The binder covers a surface of a Rhodanobacteraceae response regulator where a helix rich in leucine lies beside a loop of proline and aromatic residues that leads into another helix. Acidic side chains border this largely nonpolar patch. The binder is a helical minibinder of 77 residues. Every structure here is predicted, and every verdict on binding is computed from those predicted interfaces, not measured.

Target sequence: MTIAGKETAAGSAKDRALVVDDCADLRKLFCLMLDELGFDAIEAANAHVALAILDTAGPFDLLLTDVTMPGSIDGSLLASMAMRRYPGMAIVVTTALPGESLEALPEEIALLPKPFYLTELASYIERARGRSSGAPPR

Starting binder sequence: MARRRADLSAEERRRELRRQGRLLAKLLGVGASSREVRERLGELLGPLMESPEEFDEVFRDVQAELQRRRARARRRR

Here is the predicted structure of the unmutated complex.
């Protein structure tokens, strides 16, 4: 699916994204949204799979993760670990609970309430890119 | 500049909902029943909608997109 003029704005090579959410339908919808924004997205259903993918199939330009996931590692911890391990990667954390404050989540990482418009996702990604350590993962 | 949800005009919001509806149609696939479309639309995109009228508009958009996809599948057979 191509939005008029959007391919030019996405540049010559697609960015890579990792989408982490335990809800399969939402995860796939987010991948379709990221495709609209010029990303090739890979899915993970939980933080353990996500960490394995980050370690073996990188580099990624974006991590989009839900905050609340079953298991020993939730999304805020995943985001915190990812920011330390991959300082150039943009990180966006999504939440079903507007106004939620998470102690494990670094202040630099913005929370995006679900559901969201495509334009909201684009805005949060750009903010996350502006906060990364300056690595150019284009 | 990041755009807040409250800053969208009614026209911009309708455009965004149509985009999301097309993506939902792609997710659900040509075999989705009207019941399934209604249920998934409510679950995945419902909180973005401000009225039953908007829900009905997006629902019709998803159904129209599914019909277009079904028609293309028949021609490519």
């Amino acid at each position: 699916m191509t939005i008029a003029g959007k391919e030019t704005a996405a540049g010559s090579a697609k960015d890579r994204a990792l989408v982490v959410d335990d809800c399969a339908d939402l995860r796939k919808l987010f991948c379709l949204m990221l495709d609209e924004l010029g990303f090739d997205a890979i899915e993970a259903a939980n933080a353990h799979v996500a960490l394995a993918i980050l370690d073996t199939a990188g580099p990624f330009d974006l991590l989009l993760t839900d905050v609340t996931m079953p298991g020993s590692i939730d999304g805020s911890l995943l985001a915190s670990m990812a920011m330390r391990r991959y300082p150039g990667m943009a990180i966006v954390v999504t939440t079903a609970l507007p106004g939620e404050s998470l102690e494990a989540l670094p202040e630099e990482i913005a929370l995006l309430p679900k559901p969201f418009y495509l334009t909201e996702l684009a805005s949060y990604i750009e903010r996350a890119r502006g906060r990364s350590s300056g690595a150019p993962p284009r | 500049m990041a755009r807040r949800r409250a800053d969208l005009s009614a026209e911009e919001r309708r455009r965004e909902l149509r985009r999301q509806g097309r993506l939902l149609a792609k997710l659900l696939g040509v075999g989705a029943s009207s019941r399934e479309v209604r249920e998934r639309l409510g679950e995945l995109l419902g909180p973005l909608m401000e009225s039953p009228e908007e829900f009905d508009e997006v629902f019709r958009d998803v159904q129209a997109e599914l019909q277009r996809r079904r028609a293309r599948a028949r021609r490519r057979r």

Each step makes its swaps in the binder and is compared with the current lead, initially the starting design.

The first step, p.Gln20Glu + p.Leu23Pro, alters the binder's first helix. Gln20 touches target Met33 and hydrogen-bonds to the backbone of target Phe116, while Leu23 rests against target Leu32, Met33 and Glu36. Modelled with the target, the variant is seemingly a far weaker binder. No reliable pose emerges. Glutamate cannot donate a hydrogen bond as the amide does, and proline disrupts helices, so either could be responsible.

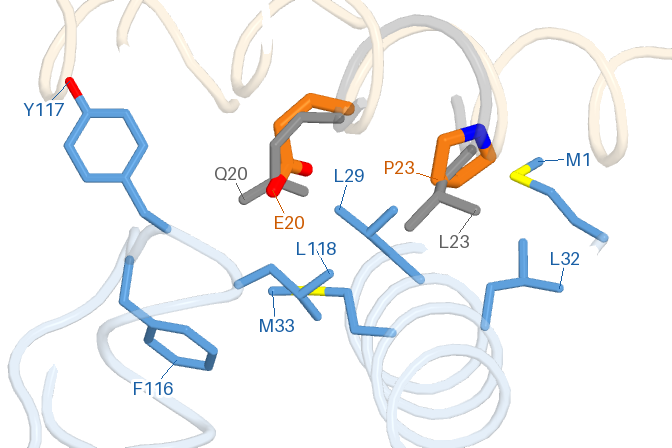
The p.Gln20Glu + p.Leu23Pro variant laid onto the earlier pose near target Leu32, Met33 and Phe116, with old side chains gray, new ones orange and target residues blue. Throughout, dashed lines are the polar contacts of just the one model drawn; only those that persist from model to model count as bonds in the text.

In p.Met1Phe + p.Leu44Ser, Met1 has no steady partner, whereas Leu44, in the second helix, lies against target Asp25 and Leu26. Predicted binding drops sharply. The variant cannot be placed with confidence, plausibly because a small polar serine leaves the surface around target Leu26 uncovered.

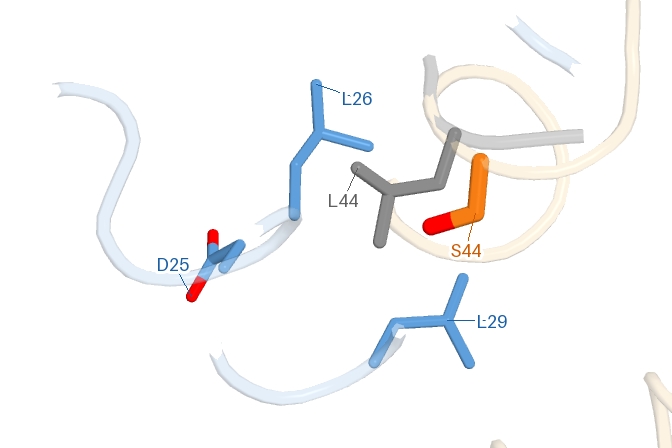
The p.Leu44Ser swap with target Asp25, Leu26 and Leu29.

The pair p.Lys26Ser + p.Leu45Phe replaces a first-helix lysine touching target Leu32 and a second-helix leucine that only grazes target Leu29. The complex is predicted to form more readily, and this variant becomes the current lead. Ser26 keeps the Leu32 contact, and Phe45 settles against target Leu29. The larger ring probably fills a nonpolar gap, although the two swaps are not tested apart.

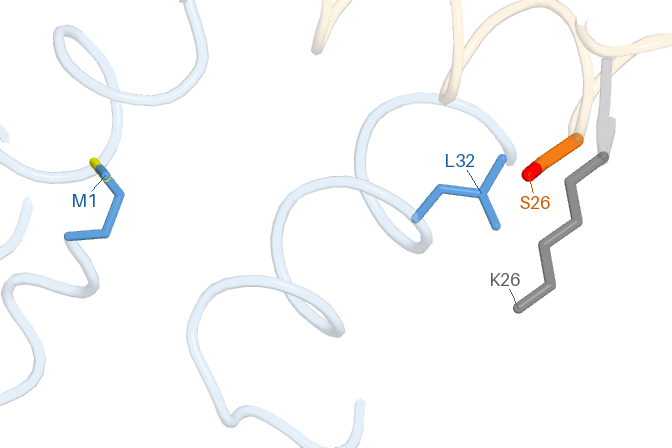
The p.Lys26Ser swap with target Met1 and Leu32.

Next comes p.Arg4Phe + p.Arg13Tyr. Arg4, in the N-terminal loop, brushes target Glu120, and Arg13, in the first helix, hydrogen-bonds to target Tyr117. Carrying these swaps, the binder is expected to attach less firmly. Phe4 gains contact with target Glu120 and Tyr124, but Tyr13 meets target Tyr117 without the hydrogen bond, and binder Leu17 loses that ring. The added packing apparently fails to offset the disturbance around the tyrosine.

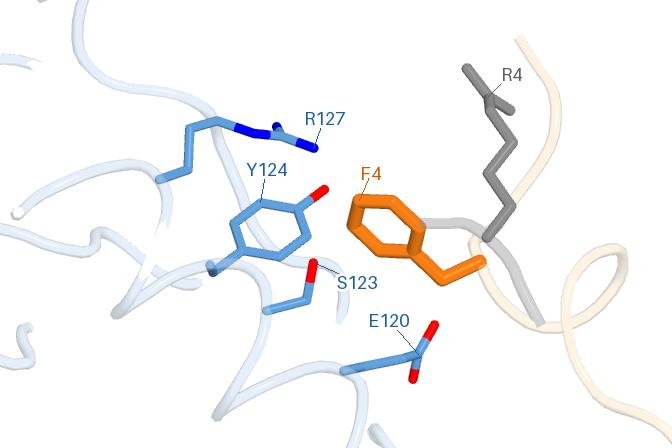
The p.Arg4Phe swap with target Glu120, Ser123, Tyr124 and Arg127.

With p.Arg22Glu + p.Phe45Trp, the residues replaced are a first-helix arginine salt-bridged to target Glu36 and the phenylalanine on target Leu29. Computed binding is much weaker than that of the current lead. Trp45 reaches target Leu29, Met33 and Pro115, while Glu22 has no steady partner. Turning an attraction to Glu36 into a repulsion is a likely cost, and the indole may also be too bulky.

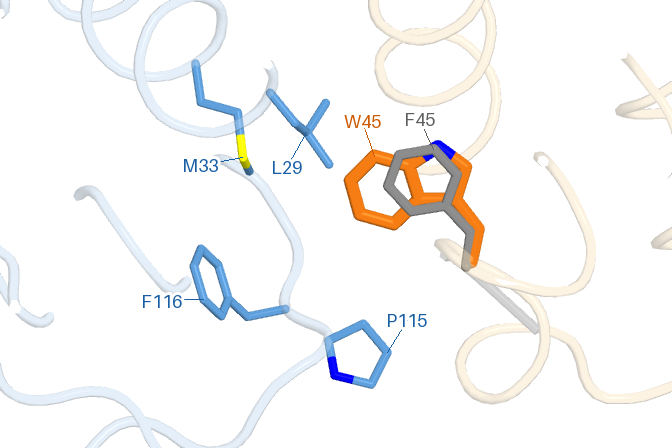
The p.Phe45Trp swap with target Leu29, Met33, Pro115 and Phe116.

The step p.Arg15Ser + p.Leu23Ser changes two first-helix residues: Arg15, which has no lasting target contact, and Leu23, which covers target Leu32 and Met33. The modelled variant appears to be a far weaker binder. Its position on the target is unresolved. As with proline earlier, losing the leucine's nonpolar reach is a plausible cause.

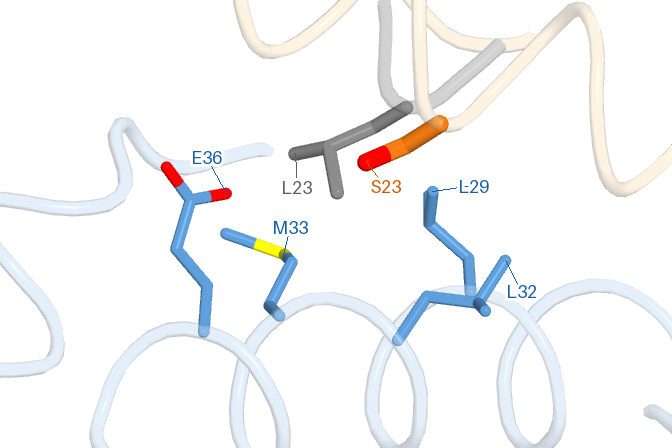
The p.Leu23Ser swap with target Leu29, Leu32, Met33 and Glu36.

In p.Ala2Glu + p.Arg40His, the loop residue Ala2 touches target Tyr124, and Arg40, in the second helix, lies along target Asp25 and forms a salt bridge with it. Predicted binding drops. Glu2 makes no steady contact, and His40 hardly reaches the aspartate. Shorter and mostly uncharged, histidine is probably a poor stand-in for arginine here.

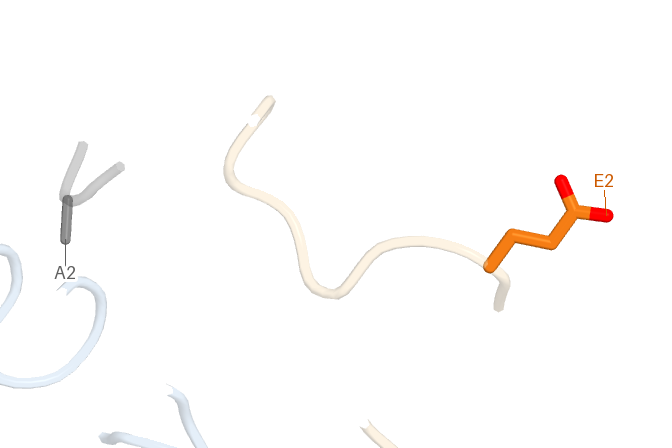
The p.Ala2Glu swap, with the old binder laid onto the new pose and no target residue close enough to draw.

The swaps p.Leu17Ile + p.Leu48Val both concern the target loop. Leu17, in the first helix, touches target Tyr117. Leu48, in the second, lies against target Pro115, Phe116 and Tyr117 and makes a backbone hydrogen bond to the tyrosine. The complex is expected to form far less readily. The prediction settles on no dependable arrangement. Both replacements stay nonpolar but branch at the beta carbon, suggesting that shape or helix preference matters at one or both sites.

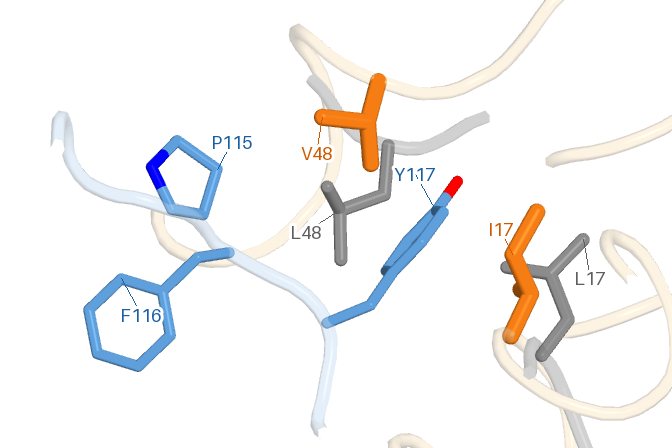
The p.Leu17Ile + p.Leu48Val swaps with target Pro115, Phe116 and Tyr117.

For p.Met1Trp + p.Arg22Lys, the old Met1 skims target Arg127 and Arg22 pairs with target Glu36. The binder is predicted to attach less firmly. Trp1 finds target Pro113, but Lys22 fails to keep the salt bridge despite its charge. Both replacements of Arg22 lose this pairing, so arginine's reach may matter in this lead.

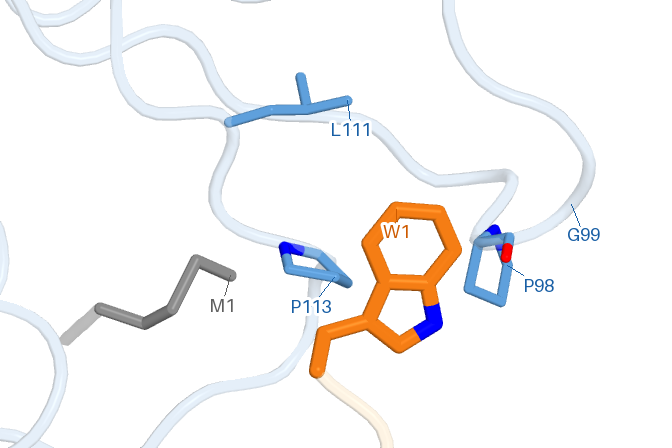
The p.Met1Trp swap near target Pro98, Leu111 and Pro113, with the old binder laid onto the new pose.

The step p.Arg19Gln + p.Leu27Phe acts on the first helix, where Arg19 only glances off target Leu118 and Thr119, and Leu27 touches target Lys28. Computed binding is stronger than that of the current lead, and both swaps are carried forward. Gln19 rests against target Leu118. Phe27 spreads across target Asp25, Lys28, Leu29 and Leu32, with a backbone hydrogen bond to Lys28, and binder Gln20 gains a bond to the backbone of target Leu118. Broader coverage of the target helix is a likely benefit, though the credit cannot be divided.

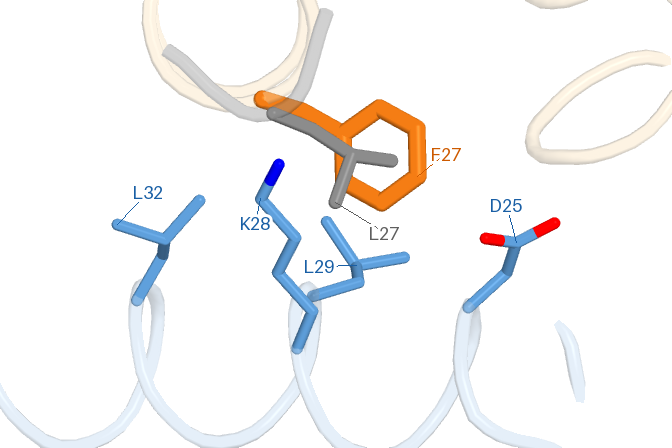
The p.Leu27Phe swap with target Asp25, Lys28, Leu29 and Leu32.

In p.Glu16Phe + p.Gln20Phe, Glu16 of the first helix touches target Tyr117 and hydrogen-bonds to target Thr119, while Gln20 bonds to the backbone of target Phe116 and Leu118. In the model, the variant is seemingly a far weaker binder. It has no trustworthy pose. Phenylalanine side chains can make none of these bonds and may crowd the loop.

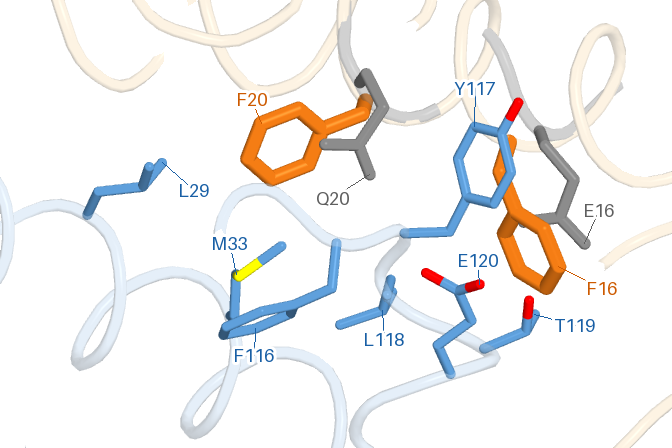
The p.Glu16Phe + p.Gln20Phe variant laid onto the earlier pose near target Phe116, Tyr117, Leu118 and Thr119.

The pair p.Gln20Asn + p.Val58Ala shortens that same backbone-bonding glutamine and trims a third-helix valine with no steady target contact. Predicted binding falls steeply. Asn20 merely brushes target Leu32, Ala58 stays clear of the target, and binder Arg13, Gln19 and Ser26 lose contacts. The binder appears to shift. Val58 may support its fold, but the contacts do not establish the cause.

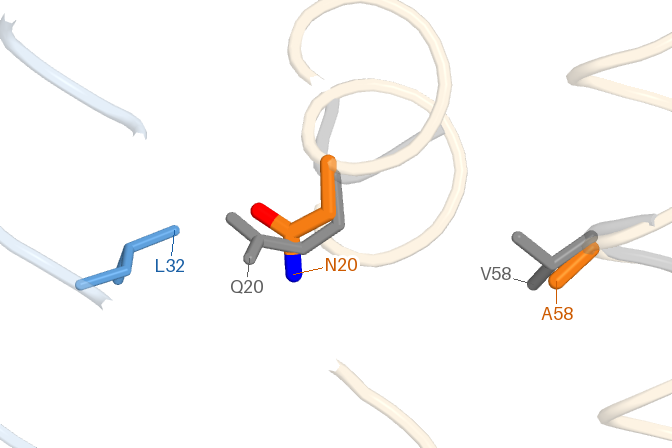
The p.Gln20Asn + p.Val58Ala swaps with target Leu32, the old binder laid onto the new pose.

With p.Leu23Ile + p.Phe27Met, the residues changed are the leucine on target Leu32 and Met33 and the ring spanning target Asp25, Lys28, Leu29 and Leu32. The complex is predicted to form much less readily. Ile23 touches target Met33 and Glu36 but leaves Leu32, while Met27 keeps the ring's partners without its backbone bond. These modest changes do not fully explain so large a loss, though a poorer fit is plausible.

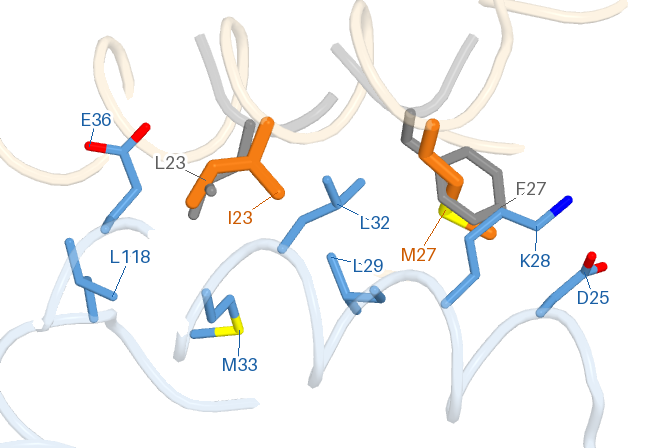
The p.Leu23Ile + p.Phe27Met swaps with target Lys28, Leu29, Leu32, Met33 and Glu36.

The step p.Arg13Gln + p.Leu17Ala replaces two partners of target Tyr117, one hydrogen-bonding and one nonpolar. The binder is expected to attach far less firmly. Neither new residue holds a steady contact, binder Arg5 loses its bonds to target Pro115 and Glu120, and binder Gln20 loses its bond to target Phe116. Withdrawing support from the tyrosine seems to loosen the hold on the whole loop.

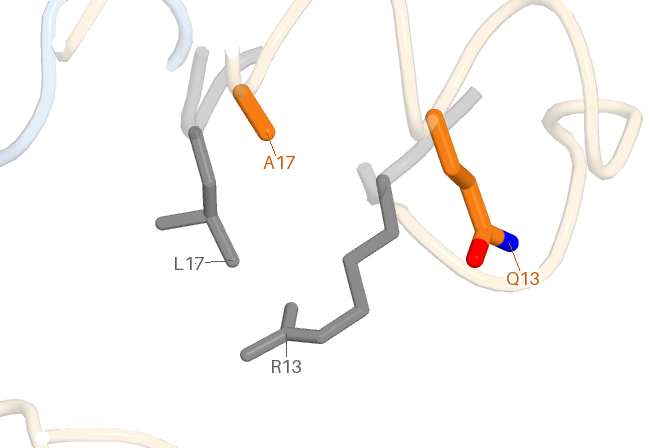
The p.Arg13Gln + p.Leu17Ala swaps, with the old binder laid onto the new pose and no target residue near enough to draw.

In p.Gln20Asn + p.Leu44Phe, Gln20 bonds to the backbone of target Phe116 and Leu118 and touches target Tyr117, while Leu44 by now only grazes target Leu26 and Pro115. Computed binding exceeds that of the current lead, which this variant replaces. Asn20 keeps the backbone bonds, and Phe44 covers target Asp25, Leu26 and Leu29. Binder Leu23 also gains target Leu118, and binder Phe45 gains target Met33. The new ring probably tightens the nonpolar center. Asparagine can evidently serve at position 20, so its earlier result may reflect p.Val58Ala or the absence of Phe44.

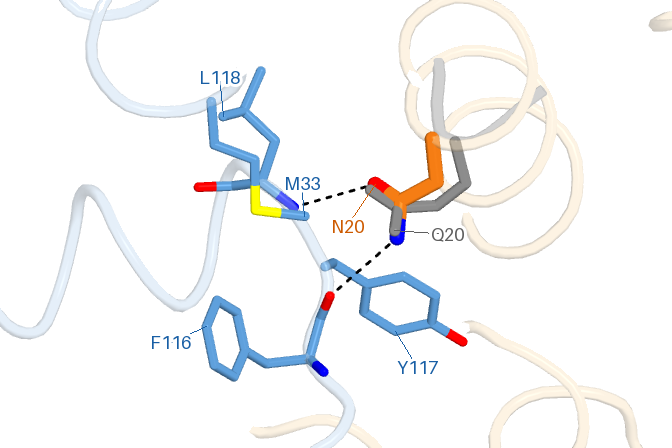
The p.Gln20Asn swap with target Met33, Phe116, Tyr117 and Leu118.

Next is p.Arg5Met + p.Phe27Met. The loop residue Arg5 bonds to the backbone of target Pro115, touches target Tyr117 and salt-bridges to target Glu120, and Phe27 spans the target helix from Asp25 to Leu32. The modelled variant looks to be a weaker binder. Met5 keeps only the tyrosine contact, and Met27 gains a backbone bond to target Lys28 but loses target Leu32. The missing polar links and the narrower side chain may both contribute.

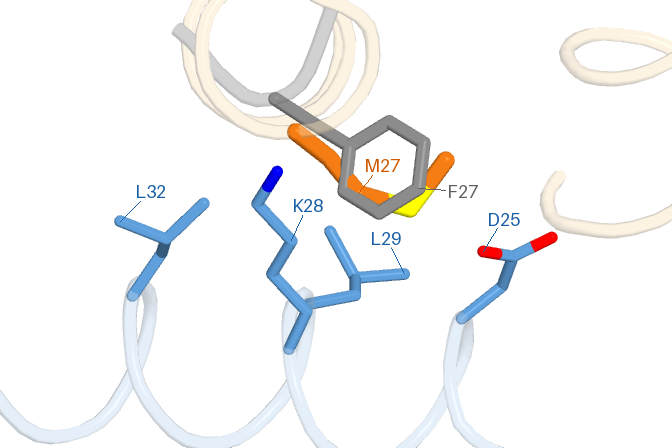
The p.Phe27Met swap with target Asp25, Lys28, Leu29 and Leu32.

The swaps p.Arg5Ala + p.Asn20Arg replace that same arginine and the asparagine bonded to the backbone of target Phe116 and Leu118. Predicted binding drops sharply. The binder's placement becomes uncertain. Alanine cannot reach the old partners, and arginine is probably too long for a site that accommodates a compact amide.

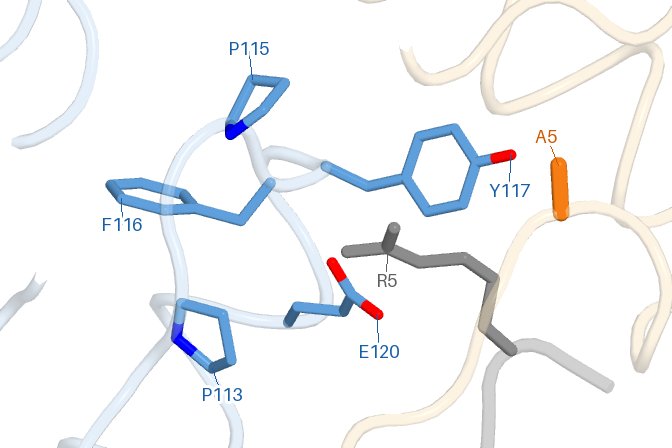
The p.Arg5Ala swap near target Pro115, Tyr117 and Glu120, with the variant laid onto the earlier pose.

In p.Leu8Glu + p.Glu16Arg, the loop residue Leu8 leans on target Tyr117, and Glu16 touches that ring and hydrogen-bonds to target Thr119. The complex is predicted to form far less readily. Glu8 makes only faint contact with the tyrosine, and Arg16 keeps the ring but loses the threonine. Less nonpolar cover and a missing hydrogen-bond acceptor are the likely costs.

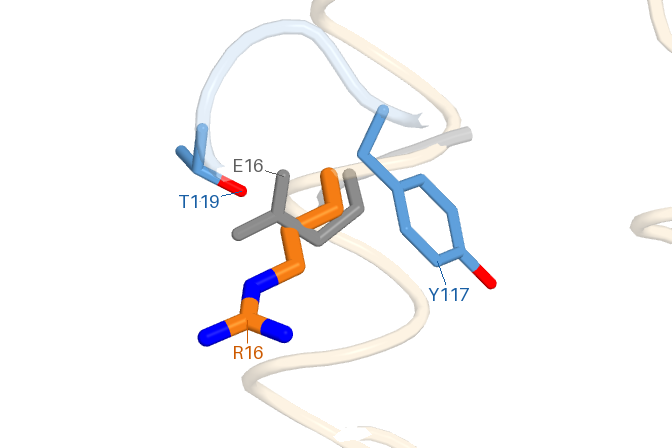
The p.Glu16Arg swap with target Tyr117 and Thr119.

The best design overall carries p.Arg19Gln + p.Gln20Asn + p.Lys26Ser + p.Leu27Phe + p.Leu44Phe + p.Leu45Phe. Its interface is modelled with confidence, and it is predicted to bind far better than the starting design.

Final binder sequence: MARRRADLSAEERRRELRQNGRLLASFLGVGASSREVRERLGEFFGPLMESPEEFDEVFRDVQAELQRRRARARRRR

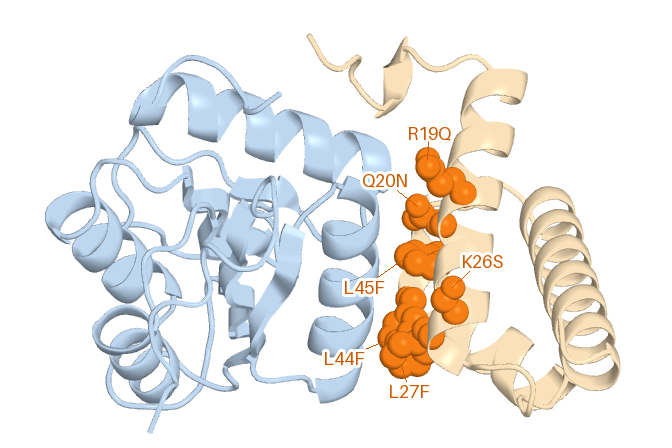
The whole final complex, with the target pale blue, the binder pale orange and side chains that differ from the start as orange spheres.

On this target, the predictions favor broad nonpolar cover of the helix bearing Leu26, Leu29, Leu32 and Met33. Phenylalanines at binder positions 27, 44 and 45 supply it, together with leucine at 23. At the target loop, they favor binder leucines at 8, 17 and 48 around Tyr117, an amide at 20 for the backbone of Phe116 and Leu118, and glutamate at 16 for Thr119. Arginines at binder positions 5 and 40 pair with target Glu120 and Asp25 at the edges, while binder Gln19, Ser26 and Pro47 add contacts with target Leu118, Leu32 and Pro115, respectively.

The predictions disfavor shrinking the interface leucines or making them polar or beta-branched, placing bulky or charged side chains at binder position 20, and removing arginines that pair with the target's acidic border. Extra aromatic contacts from the binder's N-terminal loop bring no net predicted gain in the variants tried. Because all swaps come in pairs, these preferences remain inferences about individual positions.